# Mutating a minibinder against a bacterial VOC domain-containing protein

Target sequence: MPHHSRLSTLVLDCHVDDLQPALEFWSAALGKPVATPDEDGDGRYGVLATDEDEPIILLQKVEHESRVHLDIESDDIDAEADRLERLGARKVAFVKRWWVMEAPTGHRFCVVRPQRERFGSHLNRWD

Starting binder sequence: MSEEERALRRLIEEYEEAIREFLEDEDEDVDNEEAEQMFTRAKAIYGLLRVRLRRLLERQQQAQQ

The predicted pose of the binder on its target:
Amino acid sequence: MPHHSRLSTLVLDCHVDDLQPALEFWSAALGKPVATPDEDGDGRYGVLATDEDEPIILLQKVEHESRVHLDIESDDIDAEADRLERLGARKVAFVKRWWVMEAPTGHRFCVVRPQRERFGSHLNRWD
Amino acid sequence: MSEEERALRRLIEEYEEAIREFLEDEDEDVDNEEAEQMFTRAKAIYGLLRVRLRRLLERQQQAQQ
Repeated sequence: MPHHSRLSTLVLDCHVDDLQPALEFWSAALGKPVATPDEDGDGRYGVLATDEDEPIILLQKVEHESRVHLDIESDDIDAEADRLERLGARKVAFVKRWWVMEAPTGHRFCVVRPQRERFGSHLNRWD
Repeated sequence: MSEEERALRRLIEEYEEAIREFLEDEDEDVDNEEAEQMFTRAKAIYGLLRVRLRRLLERQQQAQQ
């Protein structure tokens, strides 16, 4: 059965004491306002207001060095994880509903269920 | 209900279930930092989807006036 995938989220892992200045910087740098208030009140994450057909930009506080993490969304995450494994990635773990993968470049990334309502736009199709 | 609204509500329900599963499972198969980061991402996406649904409903309400 064919399945589909698309770059879903660019996650900015921020090794910072306070995320608010990072949100302000990236909001200004990218020209996108912060889309979600911090409803938890704990200041650990924020999402920029990108268009529905653009990747989501998410900032989160982390304890490791700052890096960019990618999420790939797919309608069949097992088939996509298998495809990526054949390309040289390895499966690290299955966490609830997501595959955690490691690319041959050493980068961690996730294969996730769809995160946007327009999952048919600009999709890769794999047989 | 529009197809856009139906799709958005389905995504919101999926993320509500995922968050519930994170909250109910005190023992994880992965290390605590990775699980915490995945939980944080799930909460962030859930929040975004709710903002998008609110905006959609506001547009529909304005179109009726």

The site on this VOC domain-containing protein consisted mainly of strands and their flanking loops. The target's strands offered nonpolar and aromatic side chains, including Tyr45, Ile56, Leu58, Val95 and Trp98, while its loops carried charges such as Glu52, Lys96, Arg97 and Glu117. The 65-residue binder laid two helices across this surface.

Every structure and binding effect described here was computed, not measured. Each design was made from, and compared with, the best one so far, called the incumbent.

## Design 1: p.Tyr15Phe/p.Arg41Met/p.Arg52Phe

With p.Tyr15Phe/p.Arg41Met/p.Arg52Phe, predicted affinity fell sharply. In the starting binder, Tyr15 hydrogen-bonded to target Gln115, while Arg41 and Arg52 formed salt bridges with target Asp71 and Glu117, respectively. The replacements lacked the necessary polar groups, a plausible cause, although no reliable pose was available to check.

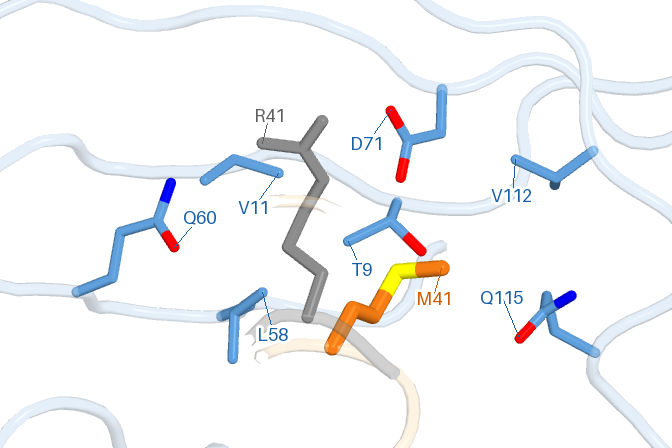
The p.Arg41Met site, with the old side chain in gray, the new one in orange and target residues, including Val11, Leu58 and Asp71, in blue. These views use one predicted model apiece and draw its polar contacts as dashes; some don't hold up in repeat predictions, and the text doesn't count them.

## Design 2: p.Ile45Leu/p.Gly47Ala

The affinity prediction for p.Ile45Leu/p.Gly47Ala showed no real departure from the incumbent, which stayed. On helix 2, leucine lay against target Ile56 and Gln115 just as its isomer had. The methyl group of Ala47 firmed up a marginal contact with target Thr36, while binder Leu11 lost target Pro114.

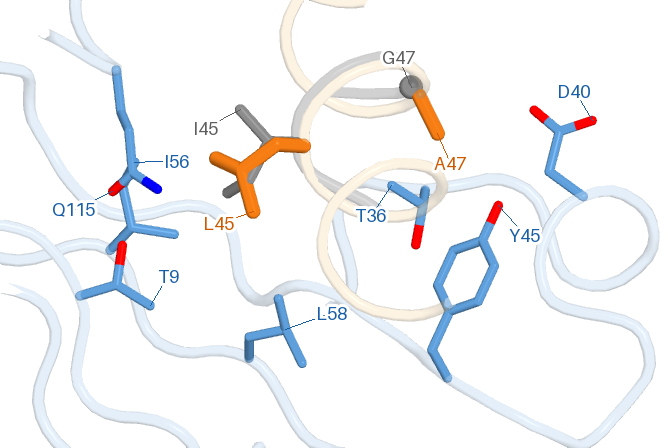
Mutations p.Ile45Leu/p.Gly47Ala near target Thr36, Ile56 and Gln115.

## Design 3: p.Leu8Lys/p.Ile45Met/p.Arg50Met

Grafting p.Leu8Lys/p.Ile45Met/p.Arg50Met onto the incumbent greatly loosened its predicted grip. Binder Leu8 had rested on target Glu117, and Ile45 on target Ile56 and Gln115, whereas Arg50 had no stable partner. The mutant could not be placed with confidence, so the cause remained unclear.

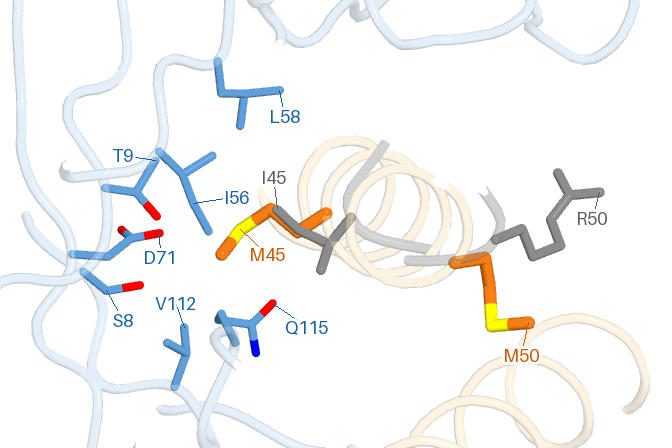
Mutations p.Ile45Met/p.Arg50Met with target Ile56, Leu58 and Gln115.

## Design 4: p.Phe22Asp/p.Glu36Tyr/p.Met38Val/p.Leu49Gln

Under p.Phe22Asp/p.Glu36Tyr/p.Met38Val/p.Leu49Gln, the modelled interface became weaker. Phe22 on helix 1 had covered target Val95, Lys96 and Trp98; aspartate instead formed salt bridges with target Lys96 and Arg97. On helix 2, Tyr36 gained target Asp42, Val38 exchanged target Cys110 for Lys96, and position 49 still only grazed target Gln115. The pose shifted, and the new charge pairs apparently did not repay the lost packing.

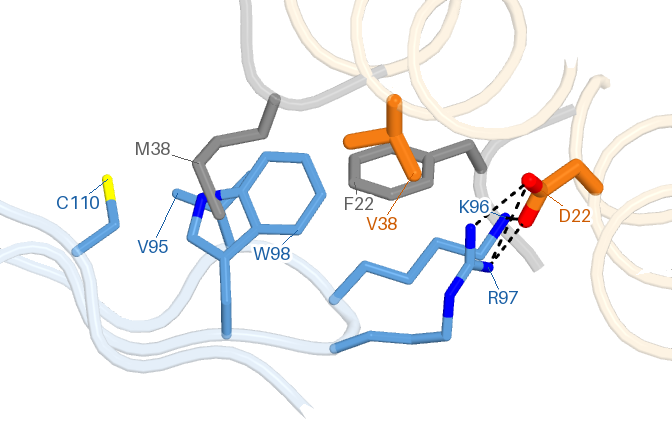
Mutations p.Phe22Asp/p.Met38Val beside target Val95, Lys96, Arg97 and Trp98.

## Design 5: p.Glu14Tyr/p.Tyr15Ser

Frankly, the p.Glu14Tyr/p.Tyr15Ser mutant looked like a large step backward in predicted binding. Helix 1 gave up both the carboxylate that had paired with target Arg113 and the tyrosine that had reached target Trp98 and Gln115. Either loss could have mattered, but no trustworthy pose emerged.

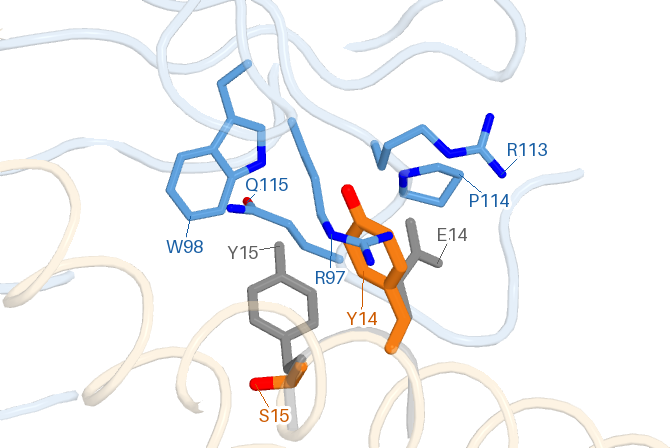
The p.Glu14Tyr/p.Tyr15Ser variant laid onto the earlier pose, near target Trp98, Arg113 and Gln115.

## Design 6: p.Leu11Trp/p.Leu49Gln

After p.Leu11Trp/p.Leu49Gln, the binder was expected to bind more loosely. Leu11 on helix 1 had fitted against target Pro114, Arg116 and Glu117; tryptophan missed the proline. Gln49 gained a hydrogen bond to the backbone of target Gln115, but binder Tyr15 left target Trp98. The bulky indole may have disturbed the seating of the helix.

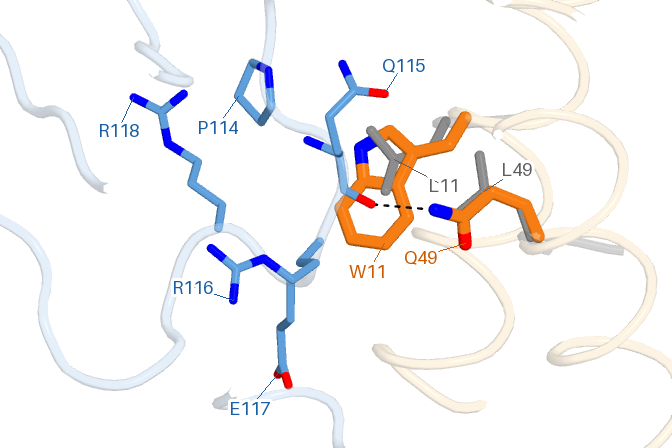
Mutations p.Leu11Trp/p.Leu49Gln alongside target Pro114 through Arg118.

## Design 7: p.Leu8Phe/p.Val30Leu

With p.Leu8Phe/p.Val30Leu, predicted affinity stayed about where it was, and neither mutation was kept. Phe8 leaned on target Glu117 as leucine had, and binder loop position 30 made no lasting contact either way. The extra bulk seemed to find nothing new to cover.

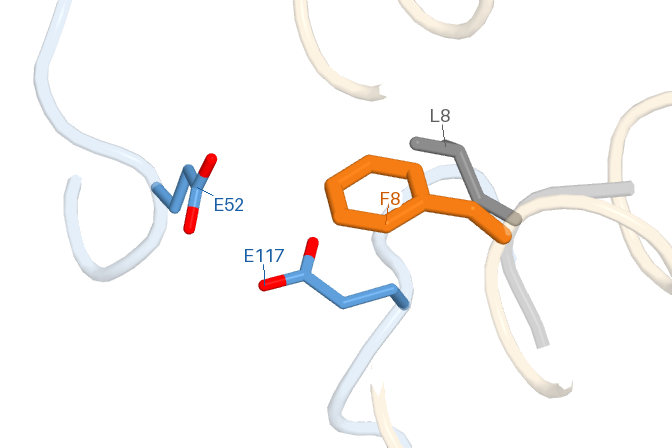
Mutation p.Leu8Phe near target Glu52 and Glu117.

## Design 8: p.Leu11Gln/p.Arg50Ala/p.Arg52Lys

The affinity prediction for p.Leu11Gln/p.Arg50Ala/p.Arg52Lys was a decline from the incumbent. Gln11 replaced leucine's packing with hydrogen bonds to the backbone of target Arg116 and Glu117, and binder position 50 remained unengaged. Arg52 had linked the target's Thr50 backbone, Glu52 and Glu117, whereas lysine merely brushed target Glu52. Positive charge alone thus seemed a poor substitute for arginine's reach and hydrogen bonding.

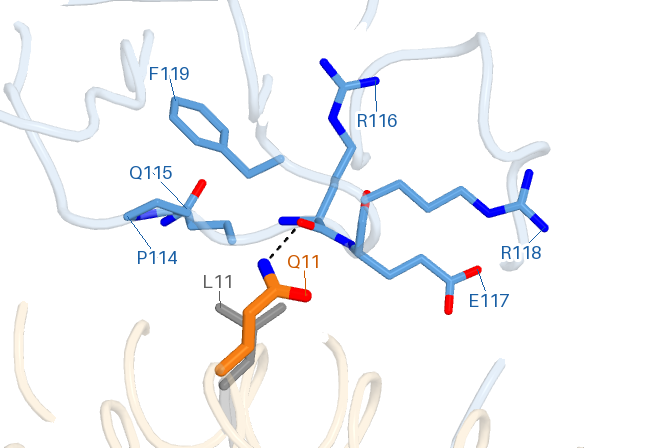
Mutation p.Leu11Gln beside target Pro114, Arg116 and Glu117.

## Design 9: p.Leu11Arg/p.Glu14Lys

Grafting p.Leu11Arg/p.Glu14Lys onto the incumbent loosened its computed grip. Arg11 still lay along the target loop and hydrogen-bonded to its Pro114 backbone, but the charge reversal at binder position 14 removed the salt bridge to target Arg113. Binder Tyr15 and Phe22 also lost some packing. Added positive charge probably suited this arginine-rich stretch of the target poorly.

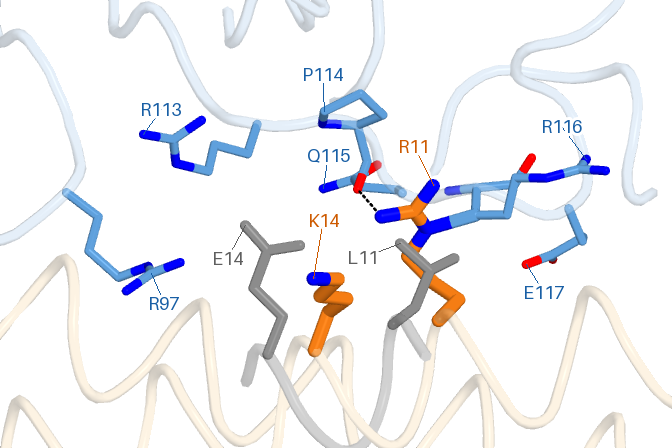
Mutations p.Leu11Arg/p.Glu14Lys near target Arg113, Pro114 and Arg116.

## Design 10: p.Glu21Asp/p.Phe22Ile/p.Glu34Lys/p.Val51Asp

Under p.Glu21Asp/p.Phe22Ile/p.Glu34Lys/p.Val51Asp, the interface was predicted to weaken. Asp21 preserved the salt bridge to target Arg97, but Ile22 scarcely reached target Lys96 and missed Val95 and Trp98. Lys34 forfeited the pairing with target Arg108, and Asp51 lost faint contacts with target Ala35 and Thr36. As in design 4, removal of the Phe22 ring was one suspect among several.

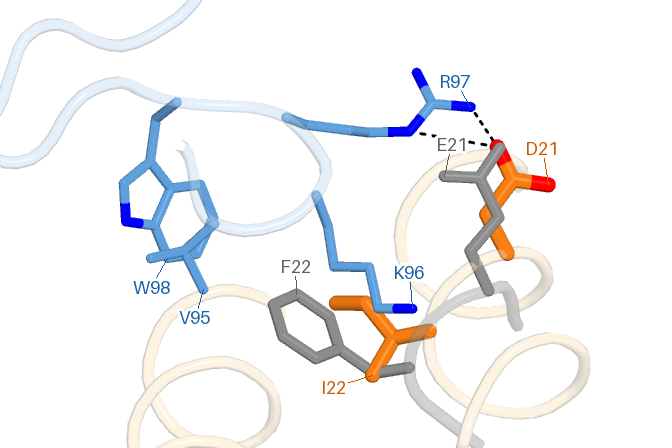
Mutations p.Glu21Asp/p.Phe22Ile beside target Val95 through Trp98.

## Design 11: p.Ala18Ile/p.Gln37Asp/p.Gly47Ala

The p.Ala18Ile/p.Gln37Asp/p.Gly47Ala mutant looked like an improvement in predicted binding and became the incumbent. Ile18 on helix 1 pressed against target Arg97, which alanine had hardly reached. On helix 2, Asp37 retained glutamine's contacts with target Gln60 and His64 and added a salt bridge to target Arg67, despite the nearby negative charge of target Asp13. Ala47 met target Thr36, Glu39 and Tyr45.

Because p.Gly47Ala had also appeared in the neutral design 2, the other mutations were likelier contributors, though neither was tested alone.

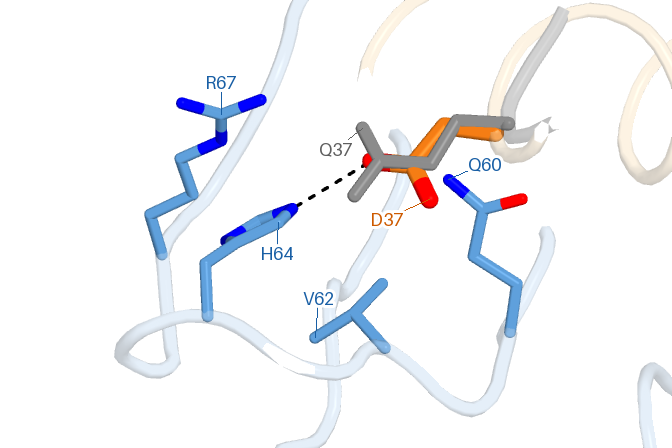
Mutation p.Gln37Asp among target Gln60, Val62, His64 and Arg67.

## Design 12: p.Glu14Pro/p.Tyr15Leu/p.Glu21Arg/p.Asp25Glu

After p.Glu14Pro/p.Tyr15Leu/p.Glu21Arg/p.Asp25Glu, the binder was expected to bind far more loosely. These helix 1 positions had engaged target Arg113, Trp98, Gln115, Arg97 and Lys96, and none of the replacements held a stable contact. Proline may have distorted the helix, while Arg21 brought positive charge toward an already basic loop.

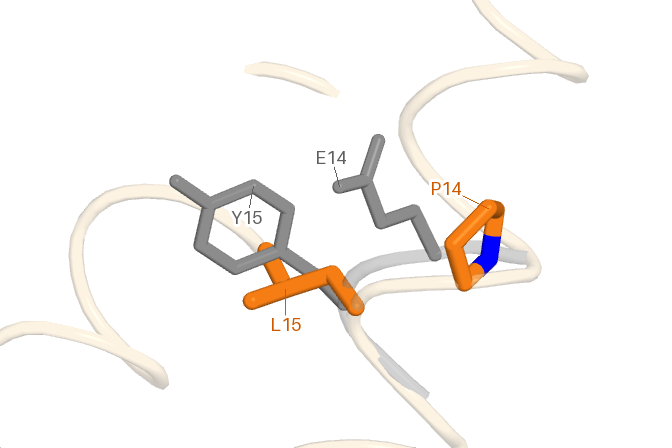
The p.Glu14Pro/p.Tyr15Leu sites, with the old binder laid onto the new pose.

## Design 13: p.Glu4Arg/p.Asp29Gly/p.Glu34Ile/p.Met38Asp

With p.Glu4Arg/p.Asp29Gly/p.Glu34Ile/p.Met38Asp, predicted affinity rose, and all four mutations were carried forward. Glu4, early in helix 1, had faced the like charges of target Glu52 and Glu117; arginine formed salt bridges with both, although it approached target Arg118. Asp38 kept methionine's contacts with target Val95 and Trp98, lost target Val100 and gained a hydrogen bond to the tryptophan.

Ile34 surrendered the salt bridge to target Arg108, and binder loop position 29 stayed out of contact. Turning repulsion into attraction was a plausible source of the gain, but it was not isolated.

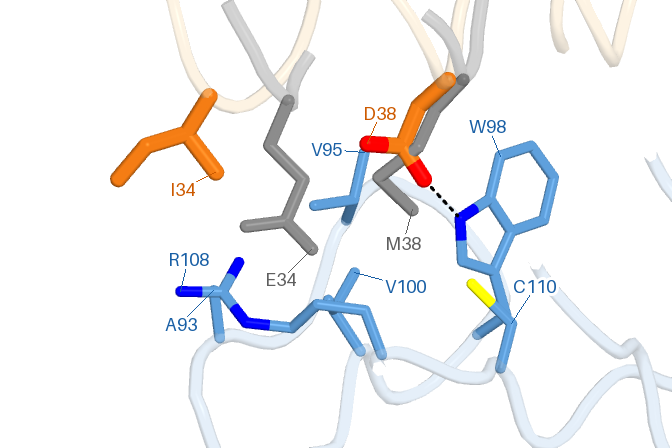
Mutations p.Glu34Ile/p.Met38Asp near target Val95, Trp98, Val100 and Arg108.

## Design 14: p.Asp27Arg/p.Asp31Leu

The affinity prediction for p.Asp27Arg/p.Asp31Leu was an improvement, making this the incumbent. Neither binder position 27, late in helix 1, nor 31, in the loop, touched the target consistently before or after. Elsewhere, binder Arg41 gained a backbone hydrogen bond with target Gln60, and binder Lys43 lost a salt bridge to target Asp42. The contacts did not readily explain the gain.

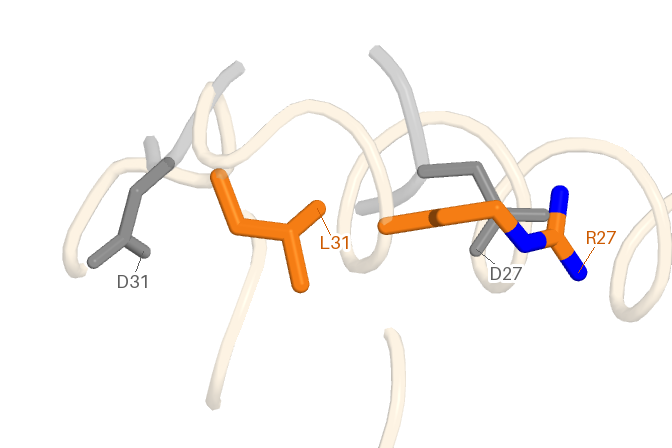
Mutations p.Asp27Arg/p.Asp31Leu, with no target residue near enough to draw.

## Design 15: p.Phe22Leu/p.Glu28Asn

Grafting p.Phe22Leu/p.Glu28Asn onto the incumbent loosened its predicted grip. Leu22 kept target Lys96 but lost Val95 and Trp98, and binder Ile18 slipped off that same lysine. Since binder position 28 had no regular partner in either form, the missing aromatic ring was the likelier cause.

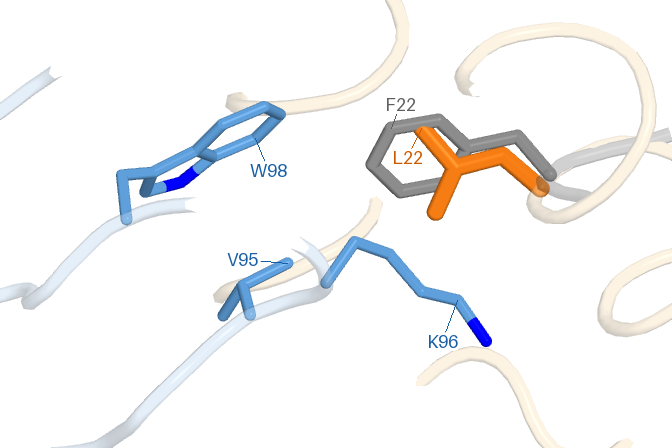
Mutation p.Phe22Leu beside target Val95, Lys96 and Trp98.

## Design 16: p.Arg4Ile/p.Leu8Phe/p.Asp37Pro/p.Arg52Lys

Under p.Arg4Ile/p.Leu8Phe/p.Asp37Pro/p.Arg52Lys, the modelled interface became much weaker. Ile4 and Phe8 both rested on target Glu117, but the salt bridges of Arg4 were gone. Pro37 lost the polar links to target His64 and Arg67 and may have strained helix 2. Lys52 paired with target Glu117 but dropped arginine's hydrogen bonding to target Thr50. Several losses probably compounded one another.

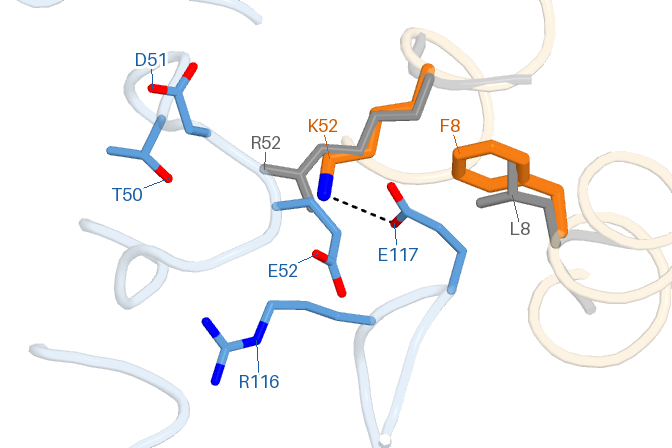
Mutations p.Leu8Phe/p.Arg52Lys near target Thr50, Glu52 and Glu117.

## The resulting binder

Design 14 was the best overall, with far better predicted binding than the start. It combined the mutations of designs 11, 13 and 14.

Final binder sequence: MSERERALRRLIEEYEEIIREFLEDEREGVLNEIAEDDFTRAKAIYALLRVRLRRLLERQQQAQQ

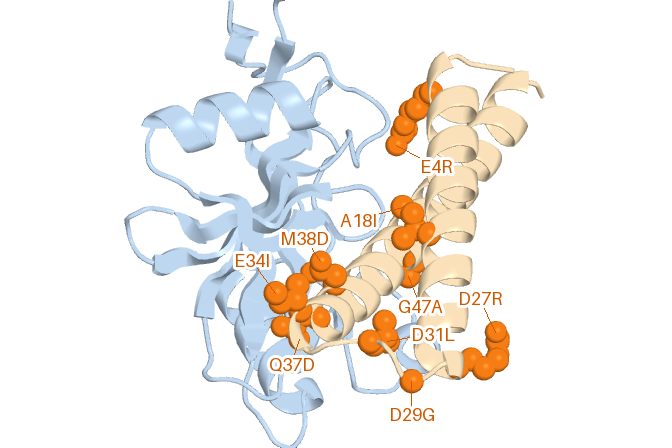
The final complex, with the target in pale blue, the binder in pale orange and side chains that differ from the start as orange spheres.

## What the predictions favored

On helix 1, the predictions favored complementary charges: arginine at position 4 for target Glu52 and Glu117, and acidic residues at 14, 17, 21 and 25 for target Arg113, Arg97 and Lys96. Between these, they favored Leu11 against the target's Arg116 loop, Tyr15 bonded to target Gln115, and Ile18 and Phe22 over the target's Val95 to Trp98 stretch.

On helix 2, the preferred binder offered Asp37 to target His64 and Arg67, Asp38 to target Trp98, Arg41 to target Val11, Leu58 and Gln60, and Arg52 to target Thr50 and Glu52. Alanines at 44 and 47 and larger aliphatic residues at 45 and 48 covered the surface around target Tyr45, Ile56 and Leu58. Leucine at 45 and phenylalanine at 8 appeared tolerable, and the salt bridge from position 34 dispensable.

Mutations always came in groups, so preferences at single positions remained inferences. Within that limit, the predictions argued against prolines in the contacting helices, positive charges facing the target's basic loops, and replacing binder Leu11, Tyr15, Phe22 or Arg52, even with similar side chains.